# Side-chain swaps in a minibinder against a Helicobacter periplasmic protein

The target was a periplasmic protein from Helicobacter.

Target sequence: MKKALFFLCVIGLSLAQDSDINSHLSKNSAMLKNYYLAVKKQSANAQYVRFRDFFLIDTKSYYALSPQEKKSLASSLLVMIAIYKRSKPLYSDFGGVSMDGILAEDIDDRRAKTFHYRFDGRYYTDLQNLKKSHILYAYCSLPGFNRCVLLGIGEEW

Starting binder sequence: SREEEIREFFDDMLEQNVEQLGRLYEQPDPDMSPEEAREEYQRDLEALKKASEAVRDFFIELVNQ

The predicted pose of the binder on its target:
């Protein structure tokens, strides 16, 4: 009994030590990728997707909308977004951490537009330790991405 | 089942996302009154829950086709 409890503690410690990235953020990366790509496919067949009383759209589709279309979507917009961190610095601001990134769809586009994304400050180390192969999945508020909720981290496509 | 996997994934993710949103509002913009911060938090919280439910339900519908 006491040795079995000790072994369970050792297993727990091994899991906690096994990640440059918070293991919670990476455990469902394949499922996050599948969900993001399905949302993107739905958006690519229309300029935006309405689910019940909420608009769901990828970021590229959102930026393709006319000003009138953006205005009609109202203030309650969150976008499901896949982000590639292009630049090195992180910024701390009001309990958050911000980074510059591009849309993951644009990773091979040298002219890709860079946006500033703000996340919960507890993820500072995880964002600092991102590797070149990593993609972030998030819900971000529009228009400025001032409130991004990090869904998880996965491998590039 | 695939539906059970989707529900478990989104339930777990939503719980963590709600915690993140709460932490983002622990230190609101100093120019924002406490009442304004609370109202914005409640709007963002409602939008987060609706977004999570909408994406979850979309996938459940997709896998059942």
């Amino acid at each position: 009994m006491k040795k079995a409890l000790f072994f369970l503690c050792v297993i727990g410690l091994s899991l906690a030590q096994d990640s440059d990235i918070n293991s919670h953020l990476s455990k469902n990366s394949a499922m996050l990728k599948n969900y993001y790509l399905a949302v993107k496919k739905q958006s690519a067949n229309a300029q935006y997707v309405r689910f019940r009383d909420f608009f769901l759209i990828d970021t590229k589709s959102y930026y393709a909308l006319s000003p009138q279309e953006k205005k009609s979507l109202a203030s309650s917009l969150l976008v499901m977004i896949a982000i590639y961190k292009r630049s090195k610095p992180l910024y701390s601001d009001f309990g958050g951490v911000s980074m510059d990134g591009i849309l993951a769809e644009d990773i091979d586009d040298r002219r890709a537009k860079t946006f500033h994304y703000r996340f919960d400050g507890r993820y500072y180390t995880d964002l600092q330790n991102l590797k070149k192969s990593h993609i972030l999945y998030a819900y971000c508020s529009l228009p400025g991405f001032n409130r991004c909720v990090l869904l998880g981290i996965g491998e590039e496509w | 089942s695939r539906e059970e996997e989707i529900r478990e994934f989104f339930d777990d993710m939503l719980e963590q996302n709600v915690e993140q949103l709460g932490r983002l509002y622990e230190q609101p913009d100093p120019d924002m009154s406490p009442e304004e911060a609370r109202e914005e938090y409640q709007r963002d919280l409602e939008a987060l829950k609706k977004a999570s439910e909408a994406v979850r339900d979309f996938f459940i519908e997709l896998v059942n086709q």

Every structure and every effect on binding reported here was computed, not measured.

## 1. M13F and P30G

Met13, in the binder's first helix, lay against target Leu32 and Leu151, while Pro30, in the binder's loop, rested on target Phe94. The double mutant was disfavored by the calculation, and the starting design remained the template. No reliable binding pose emerged. A rigid ring may have fitted poorly between the leucines, or glycine may have loosened the loop.

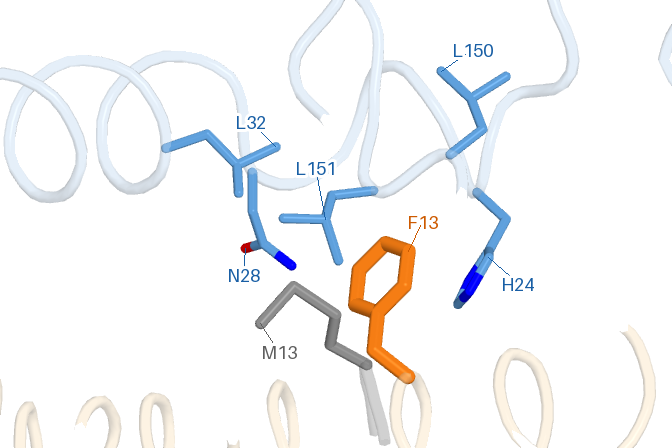
M13F near target Leu32 and Leu151, with the old side chain gray, the new one orange and target residues blue. Here and below, any dashes link polar atoms that lie close in one sampled model; the discussion ignores those that don't recur across predictions.

## 2. Q20M

Binder Gln20, in the first helix, nestled among target Asp120, Tyr123, Val149 and Leu150, hydrogen-bonding to Tyr123 and the Leu150 backbone. Methionine was predicted to diminish binding and was not kept. The mutant could not be placed with confidence. Methionine has a similar reach but no amide, so losing the hydrogen bonds was the likely cost.

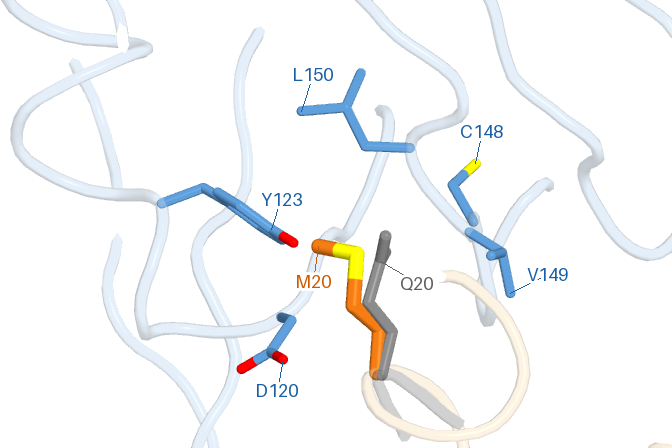
Q20M, overlaid on the template's pose, with target Asp120, Tyr123, Val149 and Leu150.

## 3. L24G and F59L

Leu24 of the binder's first helix touched target Asp120 and Arg147, and Phe59 of its second helix leaned on target Tyr35 and Ala38. By the model, this mutant was less likely to bind, so the template stood. Its position on the target was uncertain. Both swaps removed nonpolar surface, and glycine can also destabilize a helix, so either could have been responsible.

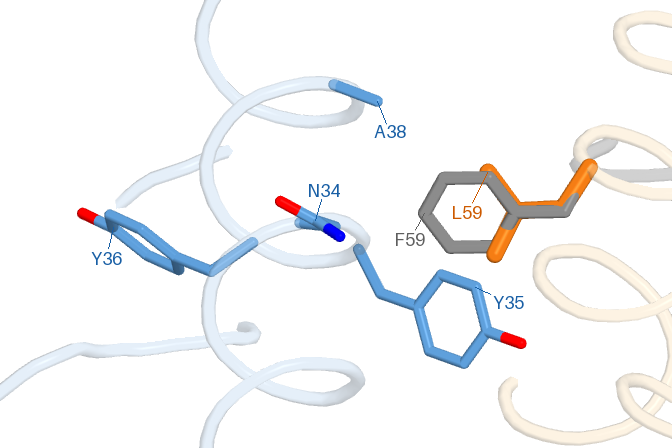
F59L, overlaid on the template's pose, beside target Asn34, Tyr35 and Ala38.

## 4. F10L and R23E

In the binder's first helix, Phe10 contacted target Tyr35. Arg23 formed a salt bridge with target Asp120 and also lay against the like-charged target Arg122. The pair was predicted to be damaging and was dropped. There was no dependable pose to inspect. Glutamate might have been repelled by Asp120, though the loss of the aromatic ring at position 10 could also have mattered.

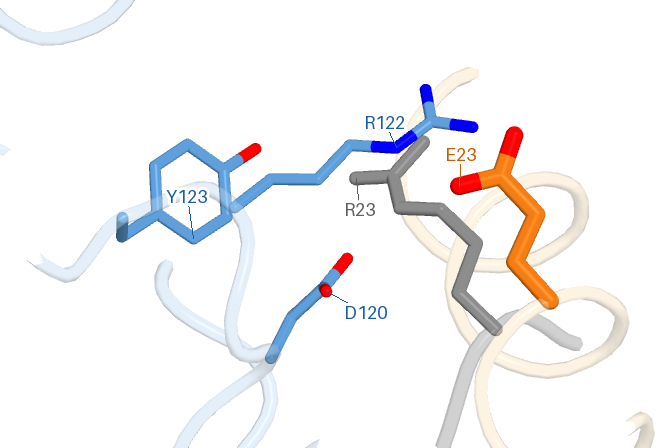
R23E, overlaid on the template's pose, with target Asp120, Arg122 and Tyr123.

## 5. R23D

Binder Arg23, the partner of target Asp120 and neighbor of target Arg122, was now swapped alone. The calculation disfavored aspartate, and arginine stayed. The model did not settle on a bound arrangement. This suggested that arginine's reach and its pairing with Asp120 were worth more than anything a short acid could gain from Arg122.

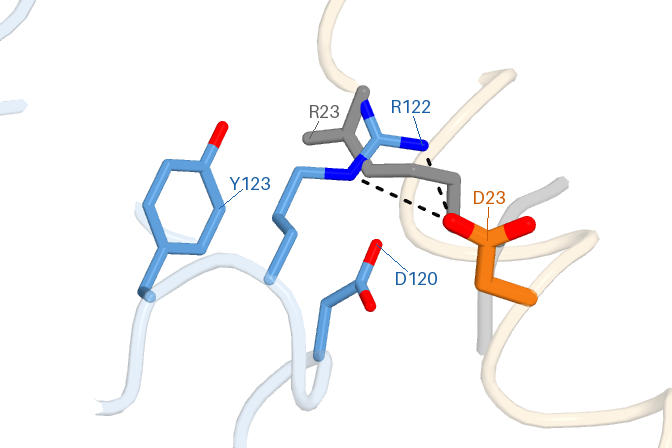
R23D beside target Asp120, Arg122 and Tyr123.

## 6. R23K and K50E

One swap again replaced the binder arginine that bridged to target Asp120. The other reversed the charge of binder Lys50, which lay on target Phe54 from the second helix. Together they were predicted to diminish binding, and neither was retained. No trustworthy complex resulted. Lysine kept the positive charge without arginine's flat, multiply hydrogen-bonding tip, which may have mattered, but K50E could equally have caused the decline.

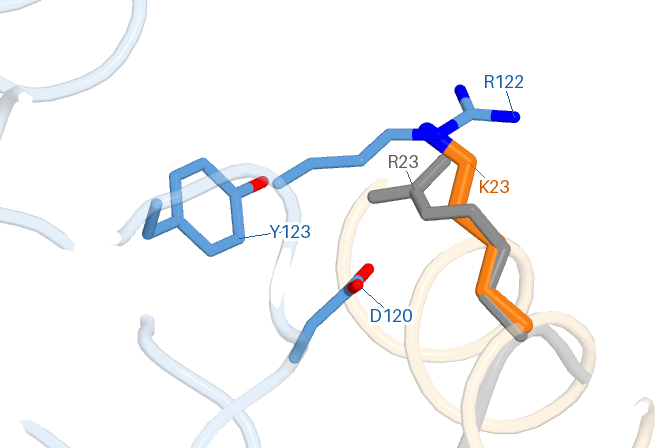
R23K, overlaid on the template's pose, near target Asp120 and Arg122.

## 7. R23Y and E53Y

Tyrosines replaced binder Arg23, with its salt bridge to target Asp120, and binder Glu53, which only grazed target Arg52 from the second helix. The mutant was less likely to bind, by the model, and was set aside. Its docking was unresolved. Like every replacement tried at position 23, tyrosine lacked arginine's guanidinium group, a plausible shared cause, although only aspartate was tested alone.

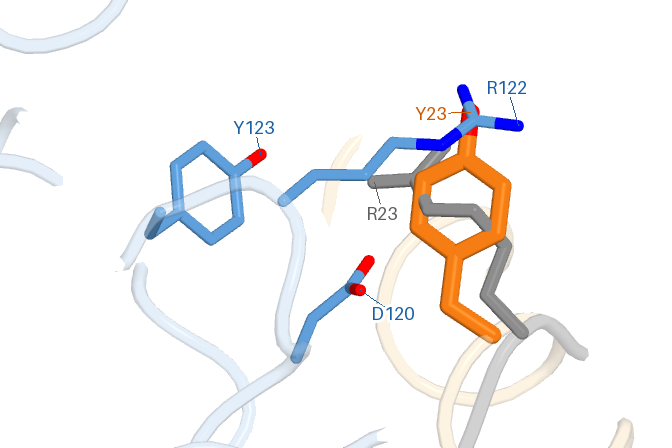
R23Y, overlaid on the template's pose, with target Asp120, Arg122 and Tyr123.

## 8. Q20F and E40Q

Binder Gln20 hydrogen-bonded to target Tyr123 and the backbone of target Leu150, whereas Glu40, in the binder's second helix, just brushed target Arg147. This combination was disfavored by the calculation, leaving the template unchanged. No convincing pose was found. Phenylalanine, like methionine, could not replace the amide's hydrogen bonds, though neutralizing Glu40 near an arginine may have contributed.

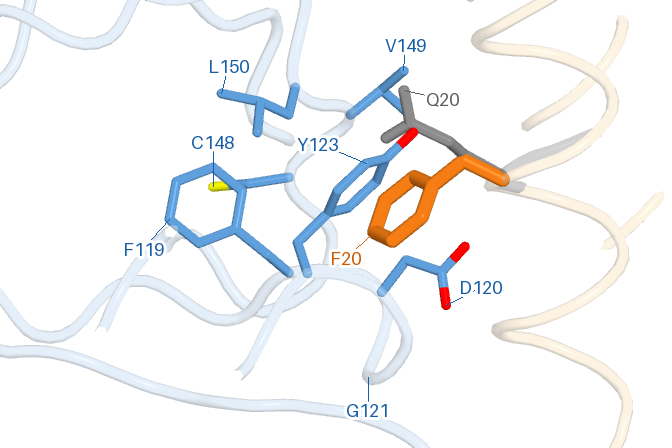
Q20F, overlaid on the template's pose, among target Asp120, Tyr123, Val149 and Leu150.

## 9. D44N and A51R

Both residues sat in the binder's second helix, Asp44 at the fringe of target Arg147 and Ala51 in faint contact with target Phe54 and Leu78. The swaps were predicted to be damaging and went no further. The binding geometry was left in doubt. A long, charged arginine may have crowded a nonpolar patch, or asparagine may have given up a useful attraction to Arg147.

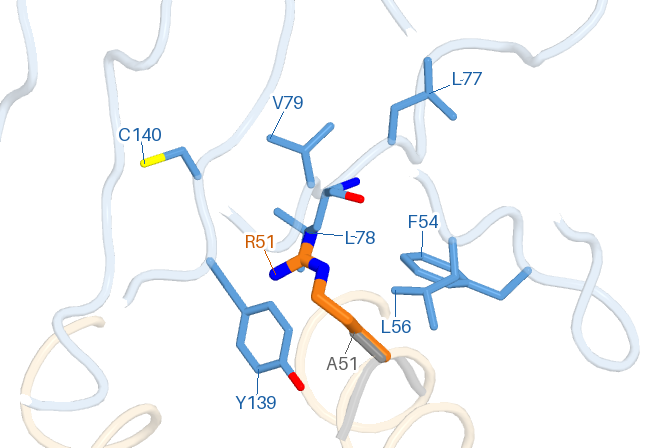
A51R, overlaid on the template's pose, near target Phe54, Leu56, Leu78 and Tyr139.

## 10. E19H

Glu19, in the binder's first helix, made a salt bridge with target Arg122. Histidine was predicted to be tolerated, with about the same result as the template, which was kept. His19 found no lasting partner, and the pose shifted. Binder Phe9 left target Asn28, Met31 and Leu32 for target His24 and Leu151, and binder Phe10 also reached Leu151. The salt bridge seemed dispensable, though the new packing might have offset its loss.

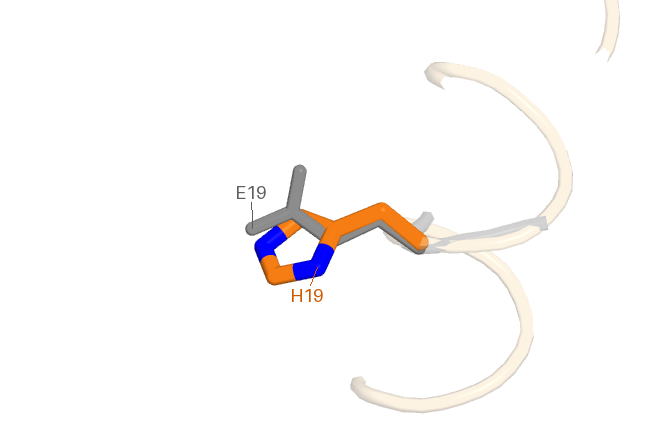
E19H, with the old binder overlaid on the new pose and no target residue near enough to be drawn.

## 11. Q16W

From the binder's first helix, Gln16 lay against target His24 and hydrogen-bonded to it. Tryptophan made binding less likely, by the model, and was not adopted. The mutant lacked a credible pose. The bulky indole probably could not reproduce the fit of a slim, flexible amide beside the histidine.

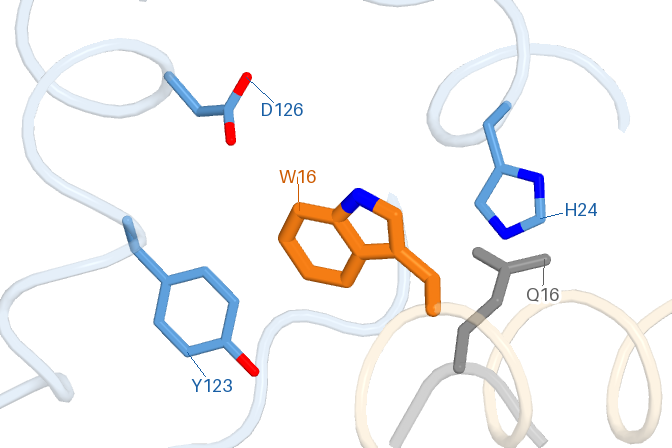
Q16W beside target His24, Tyr123 and Asp126.

## 12. A47R and E53R

Two arginines entered the binder's second helix, replacing Ala47, which scarcely reached target Phe54 and Leu78, and Glu53, which skimmed target Arg52. The mutant was predicted to boost binding and became the template. Arg47 lay along Leu78 and hydrogen-bonded to the backbone of target Ser75, and binder Leu48 gained contact with target Tyr139. Arg53 had no persistent partner. Arginine's nonpolar stem and polar tip plausibly suited position 47, but neither swap was tested alone.

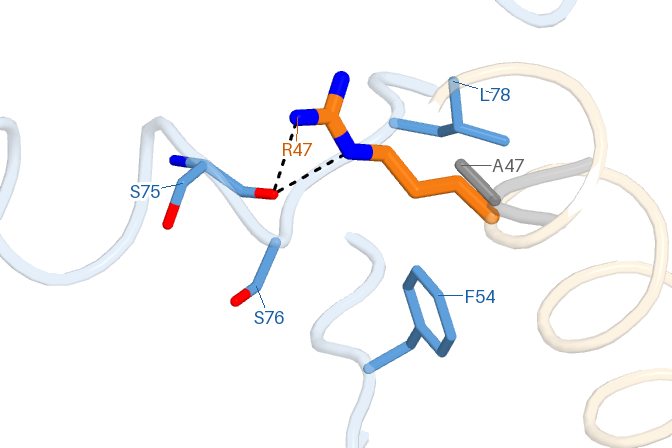
A47R with target Phe54, Ser75 and Leu78.

## 13. Q27N

In the new template, Gln27 of the binder's loop rested on target Phe94 and Gly95. The calculation favored asparagine, and this mutant took over as the template. Asn27 kept the Phe94 contact but no longer touched Gly95. The contacts did not explain the gain, although the shorter amide may have suited the loop's shape.

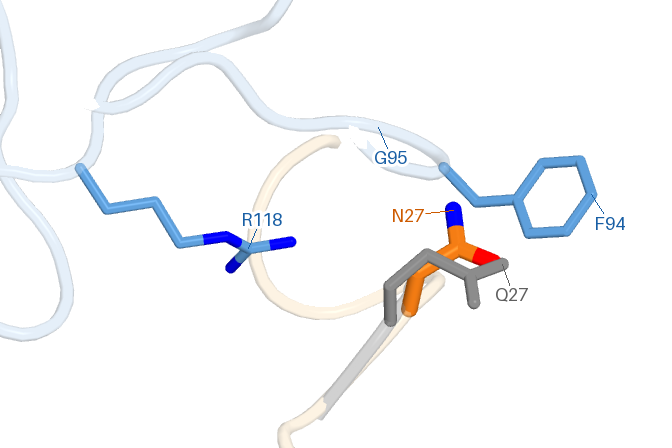
Q27N near target Phe94, Gly95 and Arg118.

## 14. N17G and L24S

In the binder's first helix, Asn17 contacted target Val149, and Leu24 now lay against target Phe119, Asp120 and Arg147. These swaps were predicted to diminish binding and were discarded. Gly17 hardly reached Val149, and Ser24 traded leucine's packing for a hydrogen bond to Arg147. Binder Leu21 lost Val149 as well, while target Tyr35 lost binder Val55 and gained binder Phe9. The new hydrogen bond apparently could not make up for the lost packing or for a glycine within the helix.

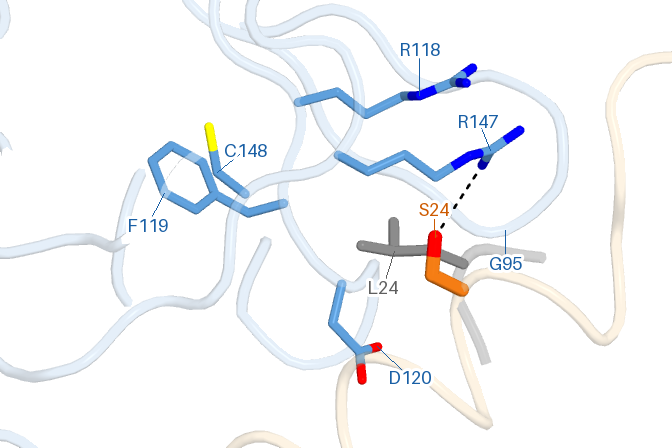
L24S with target Phe119, Asp120 and Arg147.

## 15. S52N and V55G

In the binder's second helix, Ser52 had no regular contact with the target, while Val55 pressed on target Tyr35 and Phe51. The mutant was strongly favored by the calculation and replaced the template. Asn52 still had no stable partner, and Gly55 only brushed Tyr35. Binder Phe9 gained Tyr35, binder Phe58 exchanged target Phe51 for target Ala38, and binder Leu21 lost target Val149. Removing valine's branches may have let the helices settle better around Tyr35, but the gain could be assigned only to the pair.

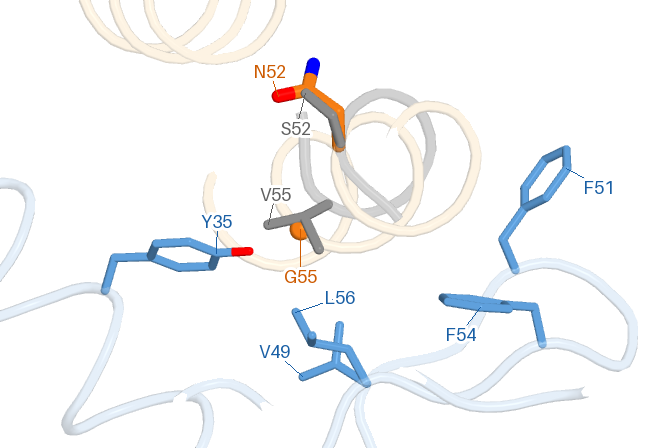
V55G and S52N, with target Tyr35, Phe51, Phe54 and Leu56.

## 16. E19W

Binder Glu19 still formed its salt bridge with target Arg122. Tryptophan was predicted to leave binding essentially unchanged, so the template was retained. Trp19 lay against target Ile21 and Arg122, while binder Gln20 lost its contact with target Asp120. Taken with the histidine mutant, this suggested a permissive position that did not need a negative charge.

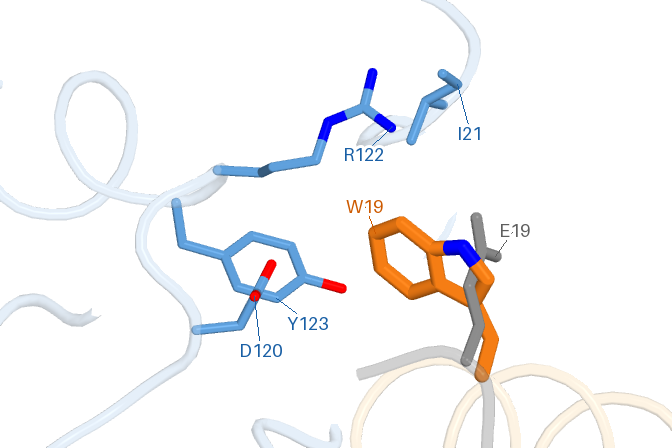
E19W beside target Ile21, Asp120 and Arg122.

## 17. K50V and A51V

In the binder's second helix, Lys50 by now had no consistent target contact, and Ala51 lightly touched target Tyr35, Leu56 and Leu78. Two valines were predicted to be severely damaging and were not carried forward. The model gave no reliable placement. Valine, like arginine earlier, may have been too large for position 51, and adjacent branched residues could have strained the helix. Neither position was ever changed alone.

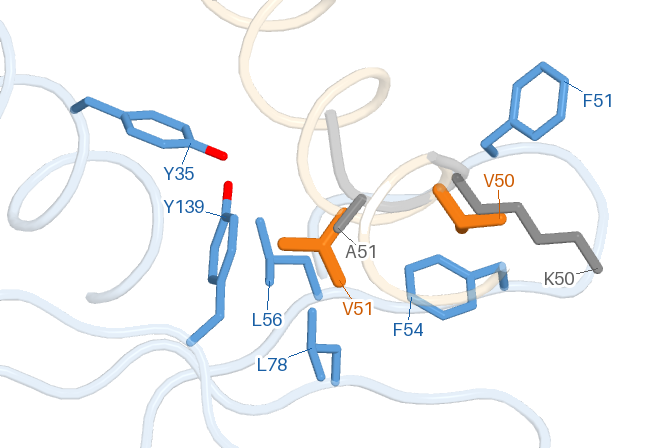
A51V and K50V, overlaid on the template's pose, near target Tyr35, Phe54, Leu56 and Leu78.

## What the predictions favored

The best design was mutant 15, carrying Q27N, A47R, S52N, E53R and V55G. It had a confidently modelled interface and was predicted to bind far better than the starting design.

Final binder sequence: SREEEIREFFDDMLEQNVEQLGRLYENPDPDMSPEEAREEYQRDLERLKKANRAGRDFFIELVNQ

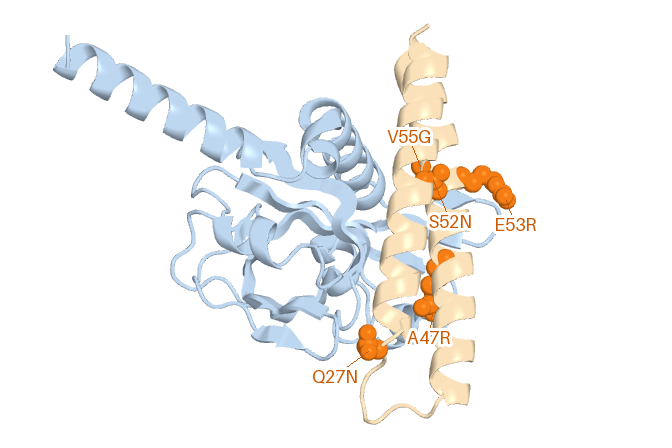
The final complex, with the target pale blue, the binder pale orange and side chains that differ from the start as orange spheres.

In the final model, binder Phe9, Phe10, Met13 and Phe59 gathered around target Tyr35, with binder Phe58 on target Ala38 and Gln42. Binder Tyr25 and Asp29 engaged target Arg147, and binder Asn27 and Pro30 rested on target Phe94. Along the binder's second helix, Asp44 hydrogen-bonded to target Ser141 and Leu48 lay on target Tyr139.

Single swaps gave the clearest guidance. The predictions favored binder Gln20 for hydrogen bonds to target Tyr123 and the Leu150 backbone, binder Arg23 opposite target Asp120, and a slim polar side chain at binder position 16 beside target His24. Asparagine was preferred to glutamine at binder position 27, while position 19 accepted varied chemistry.

Paired swaps gave more tentative support to keeping large nonpolar side chains at binder positions 10, 13, 24 and 59, and to little bulk at 51 and 55. Arg47 came with a predicted gain, though its contacts were not evident in the final model. The changes to avoid, by these predictions, were nonpolar replacements for Gln20, an acid in place of Arg23, a bulky ring at 16 and, less certainly, shrinking Leu24 or enlarging Ala51.